Designing a minibinder against a sugar transferase

A leucine at the end of a helix is the most distinctive residue of this site, because the starting binder touches it through both packing and hydrogen bonds to its backbone. It belongs to our target, N-acetylglucosaminyldiphosphoundecaprenol N-acetyl-beta-D-mannosaminyltransferase. All structures and outcomes described here are computed predictions, and none comes from an experiment.

Target sequence: MTVDKVTSVPTVPIFGVQVSRLNMKDTLNVLIQAVKSRRPHQVITANPIMVMAALEDPVYMNVMKQAELIVPDGTGVVWAANYVGHPVPERVAGFDLLHELLAAGENYHWKVYLLGSTPEVIQATAQRVHELYPGITVCGKRDGFFGPNEDEAVIRAIREANPDLLFVARGADTQEPWIGKYKEQLGVPVMMGVGGSFDVISGKTKRAPKLFQKLRAEWVYRLLKEPSRYRRMLALPKFAVKVMREKENVTKV

Starting binder, 86 residues: MALSPRSRAAYRALLRFAGADSDDERLDVLRDFDADGTIDFREVRRVARESAADRERYEEMKSYARRYADREPAARRILEQMERAE

The two are predicted to dock like this:
């Protein structure tokens, strides 16, 4: 019996996903306490795509339900909370939370392990983190190109580094199940999937060319660069329609 | 190759704008910069010149502030600061 899932945190259930109703400052305070506890915490930065995936995949839904903290990252999740009468006080964008955790960790001399992306991106990210947050120790890094037969070695390397924070940059459909599956073995107090944040930090991802931006077609540029994204784009209107149709039922557990 | 605190703050501001994915998010970032009042846009410009990607990010922020300057007071004030820094 434990209520250690930061259960004193107010939440709004969105289709069974318990999204926290904390501003950035209070979110940071909760996560600082999570690091001090030394117990593993999975932090999920929720968006509509993830909620819709959870509705269609019971294993993914269980990962969302077992996470210790779920923050309102996607503007669609923020909108949904407001629409059903339980507004969040502030959007907690995952990219901003990443930087706020690193800034706070300078005061505590936290150790950070960076996992994911390409070898070039992870190397550049580690250098940028060192430059931007010199009070942080990047105690290890690893690209995301490994299969299940390498999981044990990756987990062992992370455990041996003994980080305070683990940031995982893989797709939301793979990073959250991976963290959830290995949470106890990893033993890292705060573990957060960060998606494409390393690409931005490293300087390896550019915004759409000015022509695409001028035509209000930046979404087309992103789609051409990563064609599998179109499936995710369809989840946004489906989420909005489902919330509007099921208003009273959205917050059912 | 640790950056000075001034340069780190400038880089963090640039990255925060670069990480915003929608018009609403970008406007929110500009409002936060305006409310904060401590962003050193001369230093933001200087650190952005260290790479082509960061130069593009700086120019995008300025272009965005200009696009909304007549409708968003925070964007107008940020644009004025960026232009003064040049």
């Amino acid at each position: 019996m434990t209520v250690d899932k930061v259960t004193s945190v107010p939440t709004v259930p969105i289709f069974g996903v318990q999204v926290s109703r904390l501003n950035m400052k209070d979110t940071l305070n909760v996560l600082i306490q999570a690091v001090k506890s030394r117990r593993p915490h999975q932090v999920i930065t929720a968006n509509p795509i993830m909620v819709m995936a959870a509705l269609e995949d019971p294993v993914y839904m269980n990962v969302m339900k077992q996470a210790e903290l779920i923050v309102p990252d996607g503007t669609g999740v923020v909108w949904a909370a407001n629409y059903v009468g339980h507004p969040v006080p502030e959007r907690v964008a995952g990219f901003d939370l990443l930087h706020e955790l690193l800034a706070a960790g300078e005061n505590y001399h936290w150790k950070v392990y960076l996992l994911g992306s390409t070898p070039e991106v992870i190397q550049a990210t580690a250098q940028r983190v060192h430059e931007l947050y010199p009070g942080i120790t990047v105690c290890g890094k690893r690209d995301g190109f490994f299969g299940p037969n390498e999981d044990e070695a990756v987990i062992r390397a992370i455990r041996e580094a003994n980080p305070d924070l683990l940031f995982v940059a893989r797709g939301a459909d793979t990073q959250e199940p991976w963290i959830g599956k290995y949470k106890e073995q990893l033993g890292v107090p705060v573990m957060m999937g960060v998606g494409g944040s390393f690409d931005v930090i490293s300087g390896k991802t550019k915004r759409a060319p000015k022509l695409f931006q001028k035509l209000r077609a930046e979404w087309v540029y992103r789609l051409l660069k990563e064609p599998s994204r179109y499936r995710r784009m369809l989840a946004l209107p489906k989420f909005a329609v489902k919330v509007m149709r099921e208003k009273e039922n959205v917050t059912k557990v | 190759m640790a950056l000075s605190p001034r340069s780190r703050a400038a880089y963090r501001a640039l990255l925060r704008f670069a990480g915003a994915d929608s018009d609403d998010e970008r406007l929110d970032v500009l409002r936060d910069f305006d409310a904060d009042g401590t962003i050193d846009f001369r230093e933001v410009r200087r650190v952005a010149r260290e790479s082509a990607a960061d130069r593009e990010r700086y120019e995008e922020m300025k272009s965005y502030a200009r696009r909304y300057a007549d409708r968003e007071p925070a964007a107008r004030r940020i644009l004025e600061q960026m232009e003064r820094a040049e």

That leucine is L132, and R8, Y11 and R12 of binder helix 1 gather around it. Binder helix 2 reaches target R91, while helix 4 lies by target R128, V200 and Q213. Each candidate makes replacements in the parent, meaning the best binder so far.

1. R8→W + D23→Q. In helix 1, R8 hydrogen-bonds to the backbone of target L132 and rests against L132 and P134; D23, in helix 2, has no steady partner. Predicted affinity falls sharply, and the binder can no longer be placed reliably. The loss of R8's contacts is the likelier cause, though this pair cannot separate the two replacements.

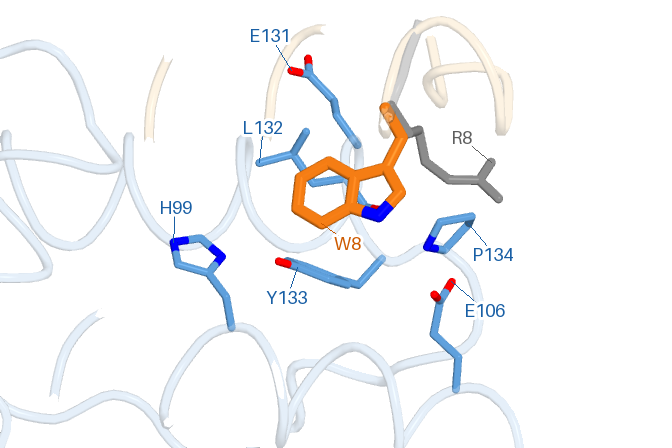
R8→W laid onto the parent's pose near target L132, Y133 and P134, with the old side chain gray, the new one orange and target residues blue. In every panel, a dashed line is a polar contact in that particular model; the text goes by what most predictions agree on, which may be fewer bonds.

2. R57→Y. This helix 4 arginine hydrogen-bonds to the backbone of target V200 but sits near the target's positive R128. The replacement is expected to help, and the candidate becomes the parent. Tyrosine keeps the hydrogen bond, and binder A53 now meets target G203. The gain probably comes from removing charge repulsion while retaining a hydrogen-bond donor.

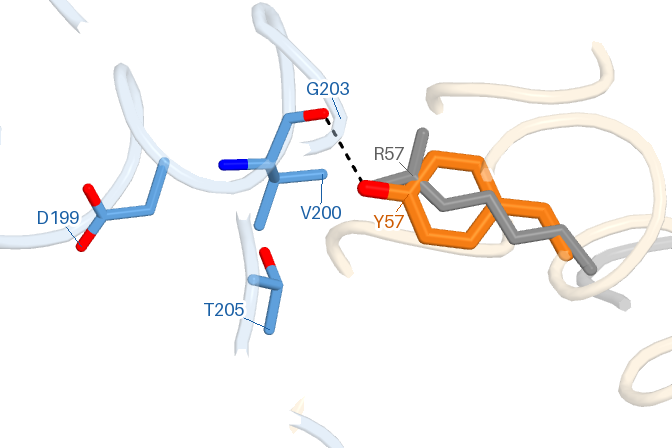
R57→Y with target D199, V200, G203 and T205.

3. L15→K + Y57→A. L15, in helix 1, lightly brushes a largely nonpolar target patch that includes F95, L132, V200 and I201; Y57 bonds to the V200 backbone. Predicted affinity is much lower, with no dependable binding geometry. Putting a charge into that patch and removing tyrosine's bond could each be costly.

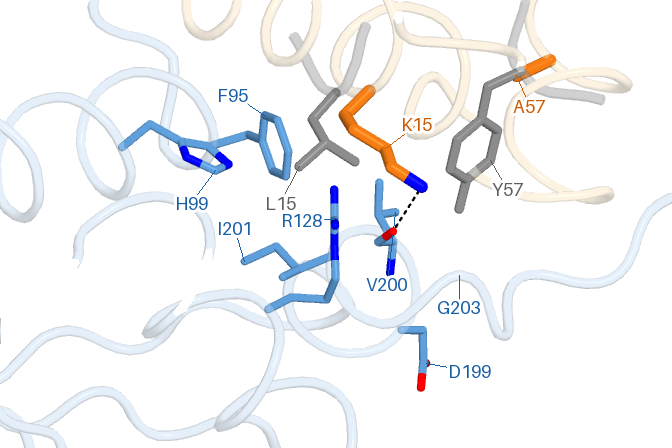
L15→K + Y57→A with target F95, H99, V200 and I201.

4. R12→E + E60→D. In helix 1, R12 forms a salt bridge with target E106, bonds to the L132 backbone and leans on Y133. In helix 4, E60 pairs with target R207. The combination is predicted to be very harmful, and no clear pose emerges. A glutamate facing E106 would plausibly be repelled, but the shorter acid at binder position 60 may contribute.

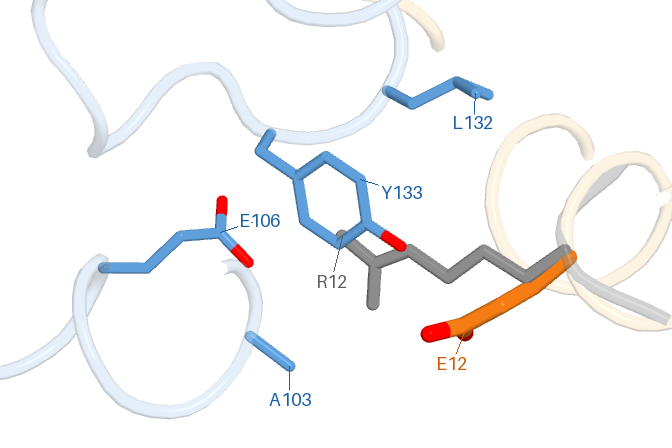
R12→E laid onto the parent's pose near target E106, L132 and Y133.

5. E60→S. The glutamate that pairs with target R207 gives way to a small, neutral residue. Predicted affinity rises, and serine is carried forward. It hydrogen-bonds to R207, while binder Y11 gains a hydrogen bond and packing with target R128, and binder D28 pairs with target R91. Binder L3 loosens from target E131. A smaller side chain may let the whole binder settle better, outweighing the lost salt bridge.

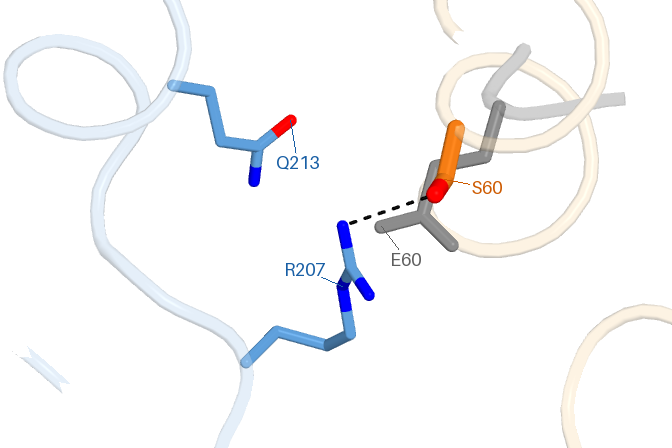
E60→S with target R207 and Q213.

6. R8→W. The arginine that holds target L132 and P134 is now replaced alone. Predicted affinity decreases steeply, and the binder's placement becomes uncertain. This replacement is therefore damaging even without the D23→Q of candidate 1. A rigid indole probably cannot reproduce arginine's reach to the L132 backbone.

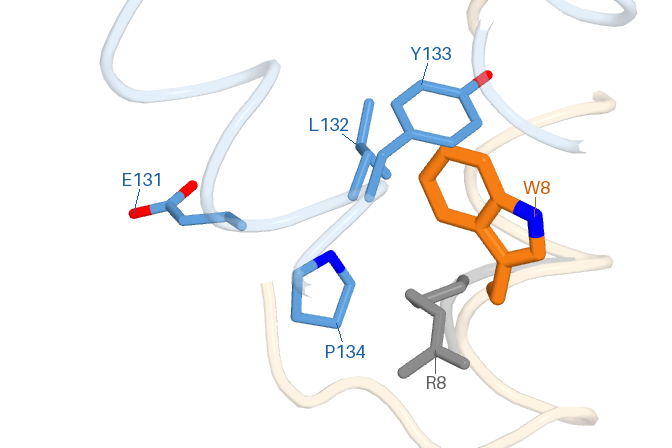
R8→W laid onto the parent's pose near target E131, L132, Y133 and P134.

7. D21→G. This loop aspartate forms salt bridges with target R222, R229 and R232, and its backbone bonds to R222. The replacement is predicted to be harmless but no improvement, so the parent stays. Glycine has no steady partner, and binder Y11 and Y57 lose contacts with target R128 and T205, respectively. The contacts do not explain this tolerance, although salt bridges exposed to water often contribute little.

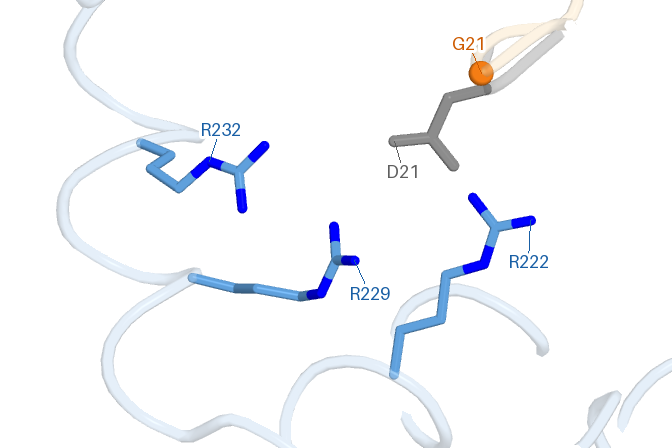
D21→G with target R222, R229 and R232.

8. A53→L. In helix 4, alanine's methyl group lies against target G203. Leucine is expected to hurt badly, and the complex has no trustworthy arrangement. A glycine allows a neighbouring helix to come very close, so there is probably no room here for a larger side chain.

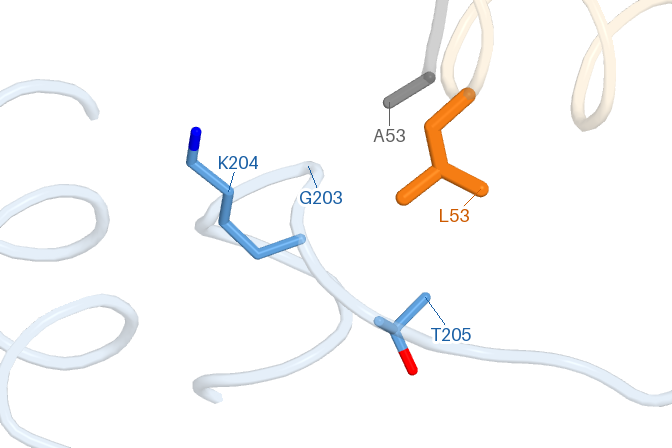
A53→L with target G203, K204 and T205.

9. L3→M + S60→F. L3, in the opening loop, grazes target E131 and L132, while S60 bonds to target R207. Predicted affinity falls a long way. M3 rests on target L132 and F60 on R207 and Q213. New polar contacts appear, but binder R8, Y11 and R12 lose packing on target P134, R128 and Y133, respectively. Either replacement might be nudging helix 1 out of place.

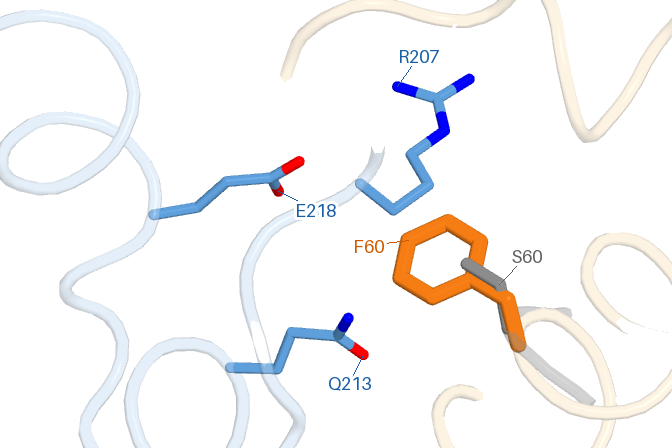
S60→F with target R207, Q213 and E218.

10. Y57→L. In the parent, tyrosine bonds to the backbone of target V200 and lies across V200, G203 and T205. With leucine, predicted affinity is far lower, and no pose is well defined. Arginine and tyrosine can both donate a side-chain hydrogen bond and leucine cannot, which suggests that this position needs a long side chain with a polar tip.

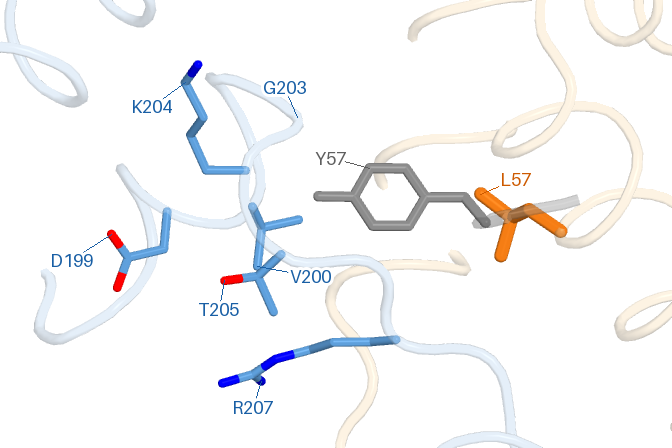
Y57→L with target V200, G203 and T205.

11. R12→F. An aromatic ring replaces the arginine that engages target E106, L132 and Y133. A large decrease in predicted affinity follows. Phenylalanine lies instead against target F95, D96 and H99, while binder R8 takes over E106 and gives up its packing on target L132 and P134. The new contacts apparently cannot substitute for two arginines working side by side.

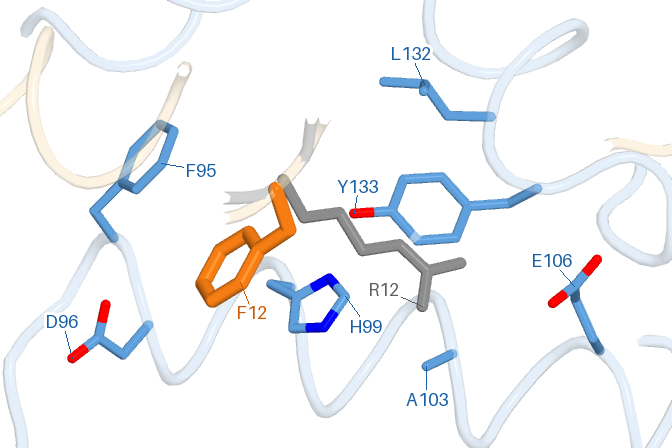
R12→F with target F95, D96, H99, E106 and Y133.

12. R16→H. This helix 1 arginine lies against target D96 and forms a salt bridge with it. Histidine is predicted to be strongly harmful. It still touches D96 and hydrogen-bonds to it, but the salt bridge is gone, and binder Y11 and Y57 lose target R128 and T205. Being shorter and mostly neutral, histidine is probably a poor partner for this acid.

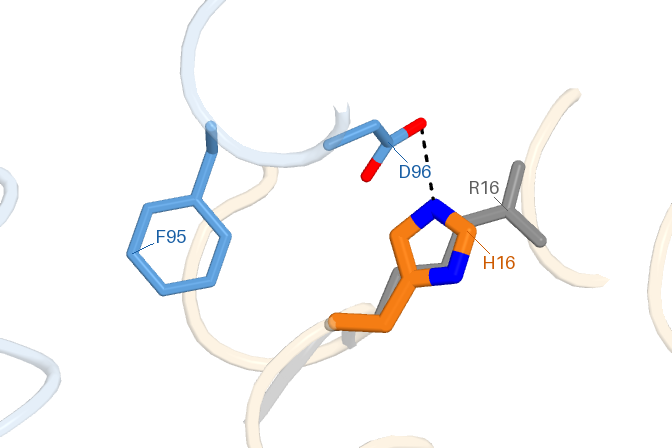
R16→H with target F95 and D96.

13. D32→R + E50→R. Neither acid, in helices 2 and 3 respectively, has a lasting contact with the target. Predicted affinity increases, and both replacements pass into the parent. R32 packs and pairs with target E90 and bonds to the R91 backbone, while R50 pairs with target E131. Binder R16 adds a salt bridge to target E100. Both charge reversals seem to recruit acids at the rim, but their shares are unknown.

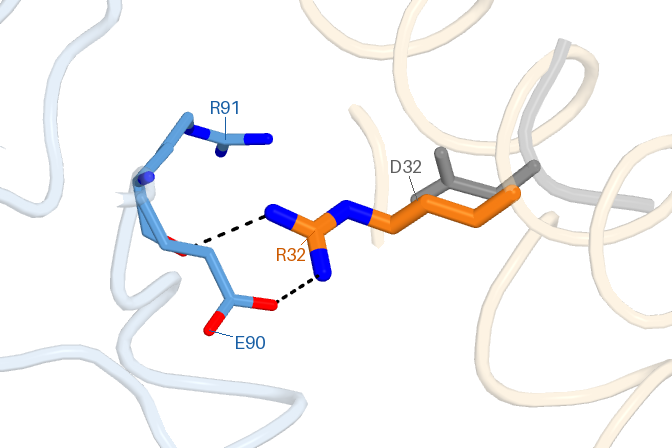
D32→R with target E90 and R91.

14. R12→M + R32→N. R12 holds target E106, L132 and Y133, and R32 holds target E90 and R91. Predicted affinity is lower. Methionine rests on target H99 and L132, asparagine finds no steady partner, and binder R8 again shifts to target E106. The loss of either arginine's salt bridge could account for the decline.

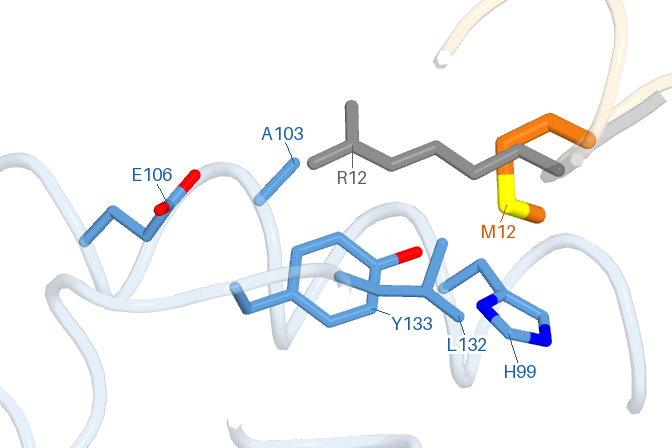
R12→M with target H99, E106, L132 and Y133.

15. R32→N + S60→T. R32 engages target E90 and R91, whereas S60 now only skims target R207. Together the replacements are expected to hurt greatly. N32 is again unpartnered, T60 remains at the edge of R207, and binder Y64 loses its bond to target E218, among other losses. The drop exceeds that of candidate 14, hinting that branched threonine fits this helix poorly, though it is not tested alone.

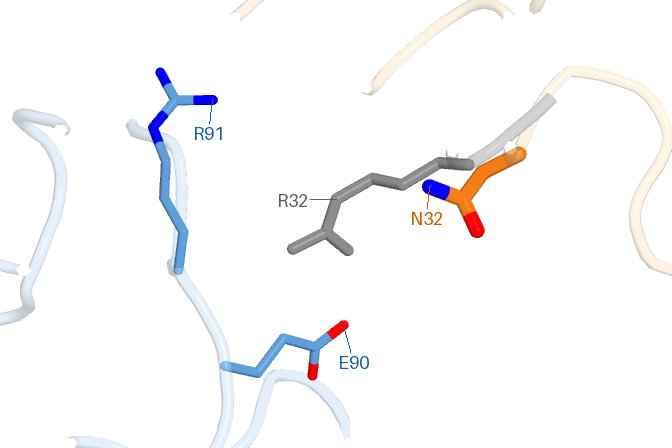
R32→N with target E90 and R91.

16. L15→W. The helix 1 leucine sits against target F95. Predicted affinity falls steeply. Tryptophan touches target F95, H99, R128, L132 and I201, yet binder R12 trades target E106 for E100, and binder R8 and Y11 lose contacts with target P134 and R128. The large ring probably wedges helix 1 out of position, so extra contact need not mean better fit.

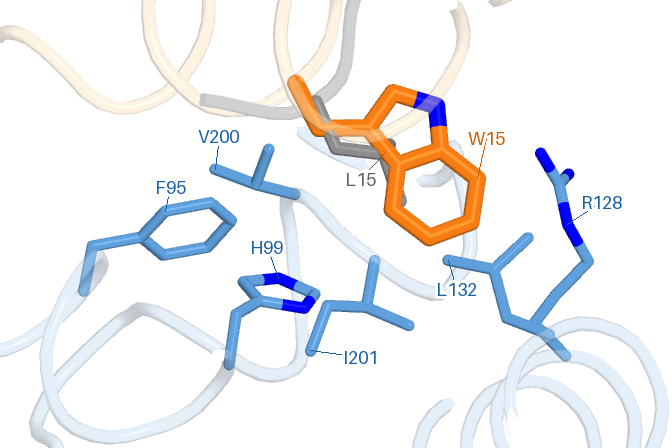
L15→W with target F95, H99, R128, L132 and I201.

17. D21→E + S51→D. Both lie in loops, where D21 pairs with target R222 and R229 and S51 just reaches target R128. Predicted affinity is essentially unchanged, and the parent is kept. E21 only brushes R222, while D51 pairs with R128 and binder E56 with target K210. Gains and losses may cancel, or these peripheral pairs may matter little.

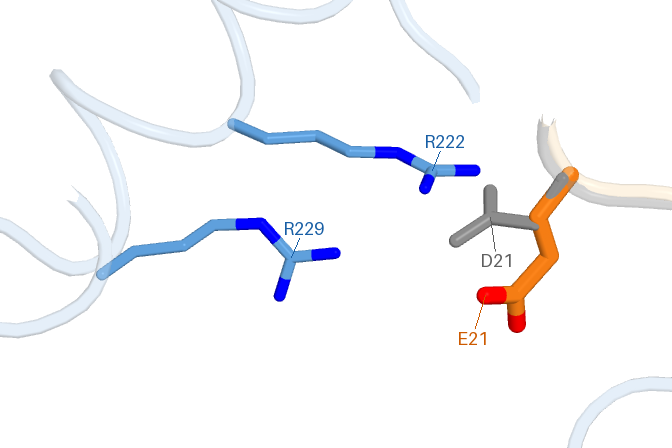
D21→E with target R222 and R229.

18. M1→T. The binder's first residue makes only glancing contact with target E131. Threonine is predicted to be harmless, with no benefit, and is not adopted. It has no steady contact, consistent with a loose chain end that contributes little.

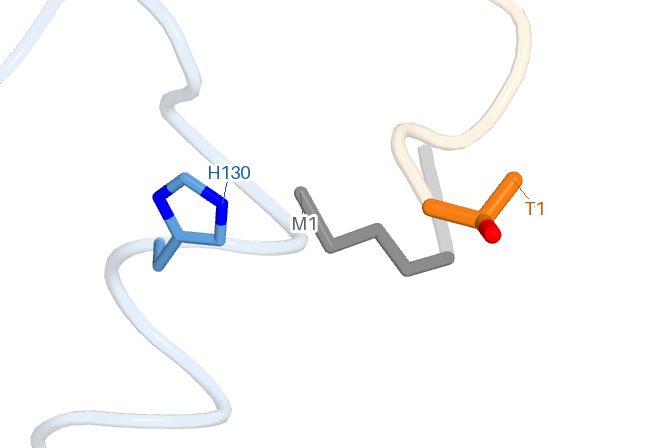
M1→T with target H130.

The best design overall is candidate 13, which carries R57→Y + E60→S + D32→R + E50→R. Its predicted affinity is much higher than that of the starting binder, and its interface is modelled with confidence.

Final sequence: MALSPRSRAAYRALLRFAGADSDDERLDVLRRFDADGTIDFREVRRVARRSAADREYYESMKSYARRYADREPAARRILEQMERAE

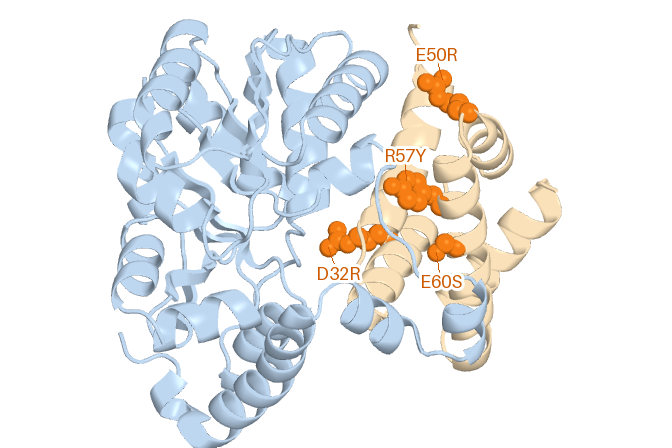
The whole final complex, with the target pale blue, the binder pale orange and the side chains that differ from the start shown as orange spheres.

What does this target want from a binder? In helix 1, the predictions favor arginines at positions 8, 12 and 16. The first two bond to the backbone of target L132, with R12 also reaching target E106, and R16 meets target D96 and E100. Among them, a medium-sized nonpolar residue at position 15 suits target F95.

In helix 4, the predictions favor alanine at 53 against target G203, tyrosine at 57 bonding to the target's V200 backbone, and a small serine at 60. Arginines at binder positions 32 and 50, facing target E90 and E131, are favored as a pair, while positions 1 and 21 tolerate the replacements tried. The changes to avoid, by these predictions, are rings in place of the helix 1 arginines, extra bulk at 15 or 53 (and possibly 60), and loss of the hydrogen-bond donor at 57.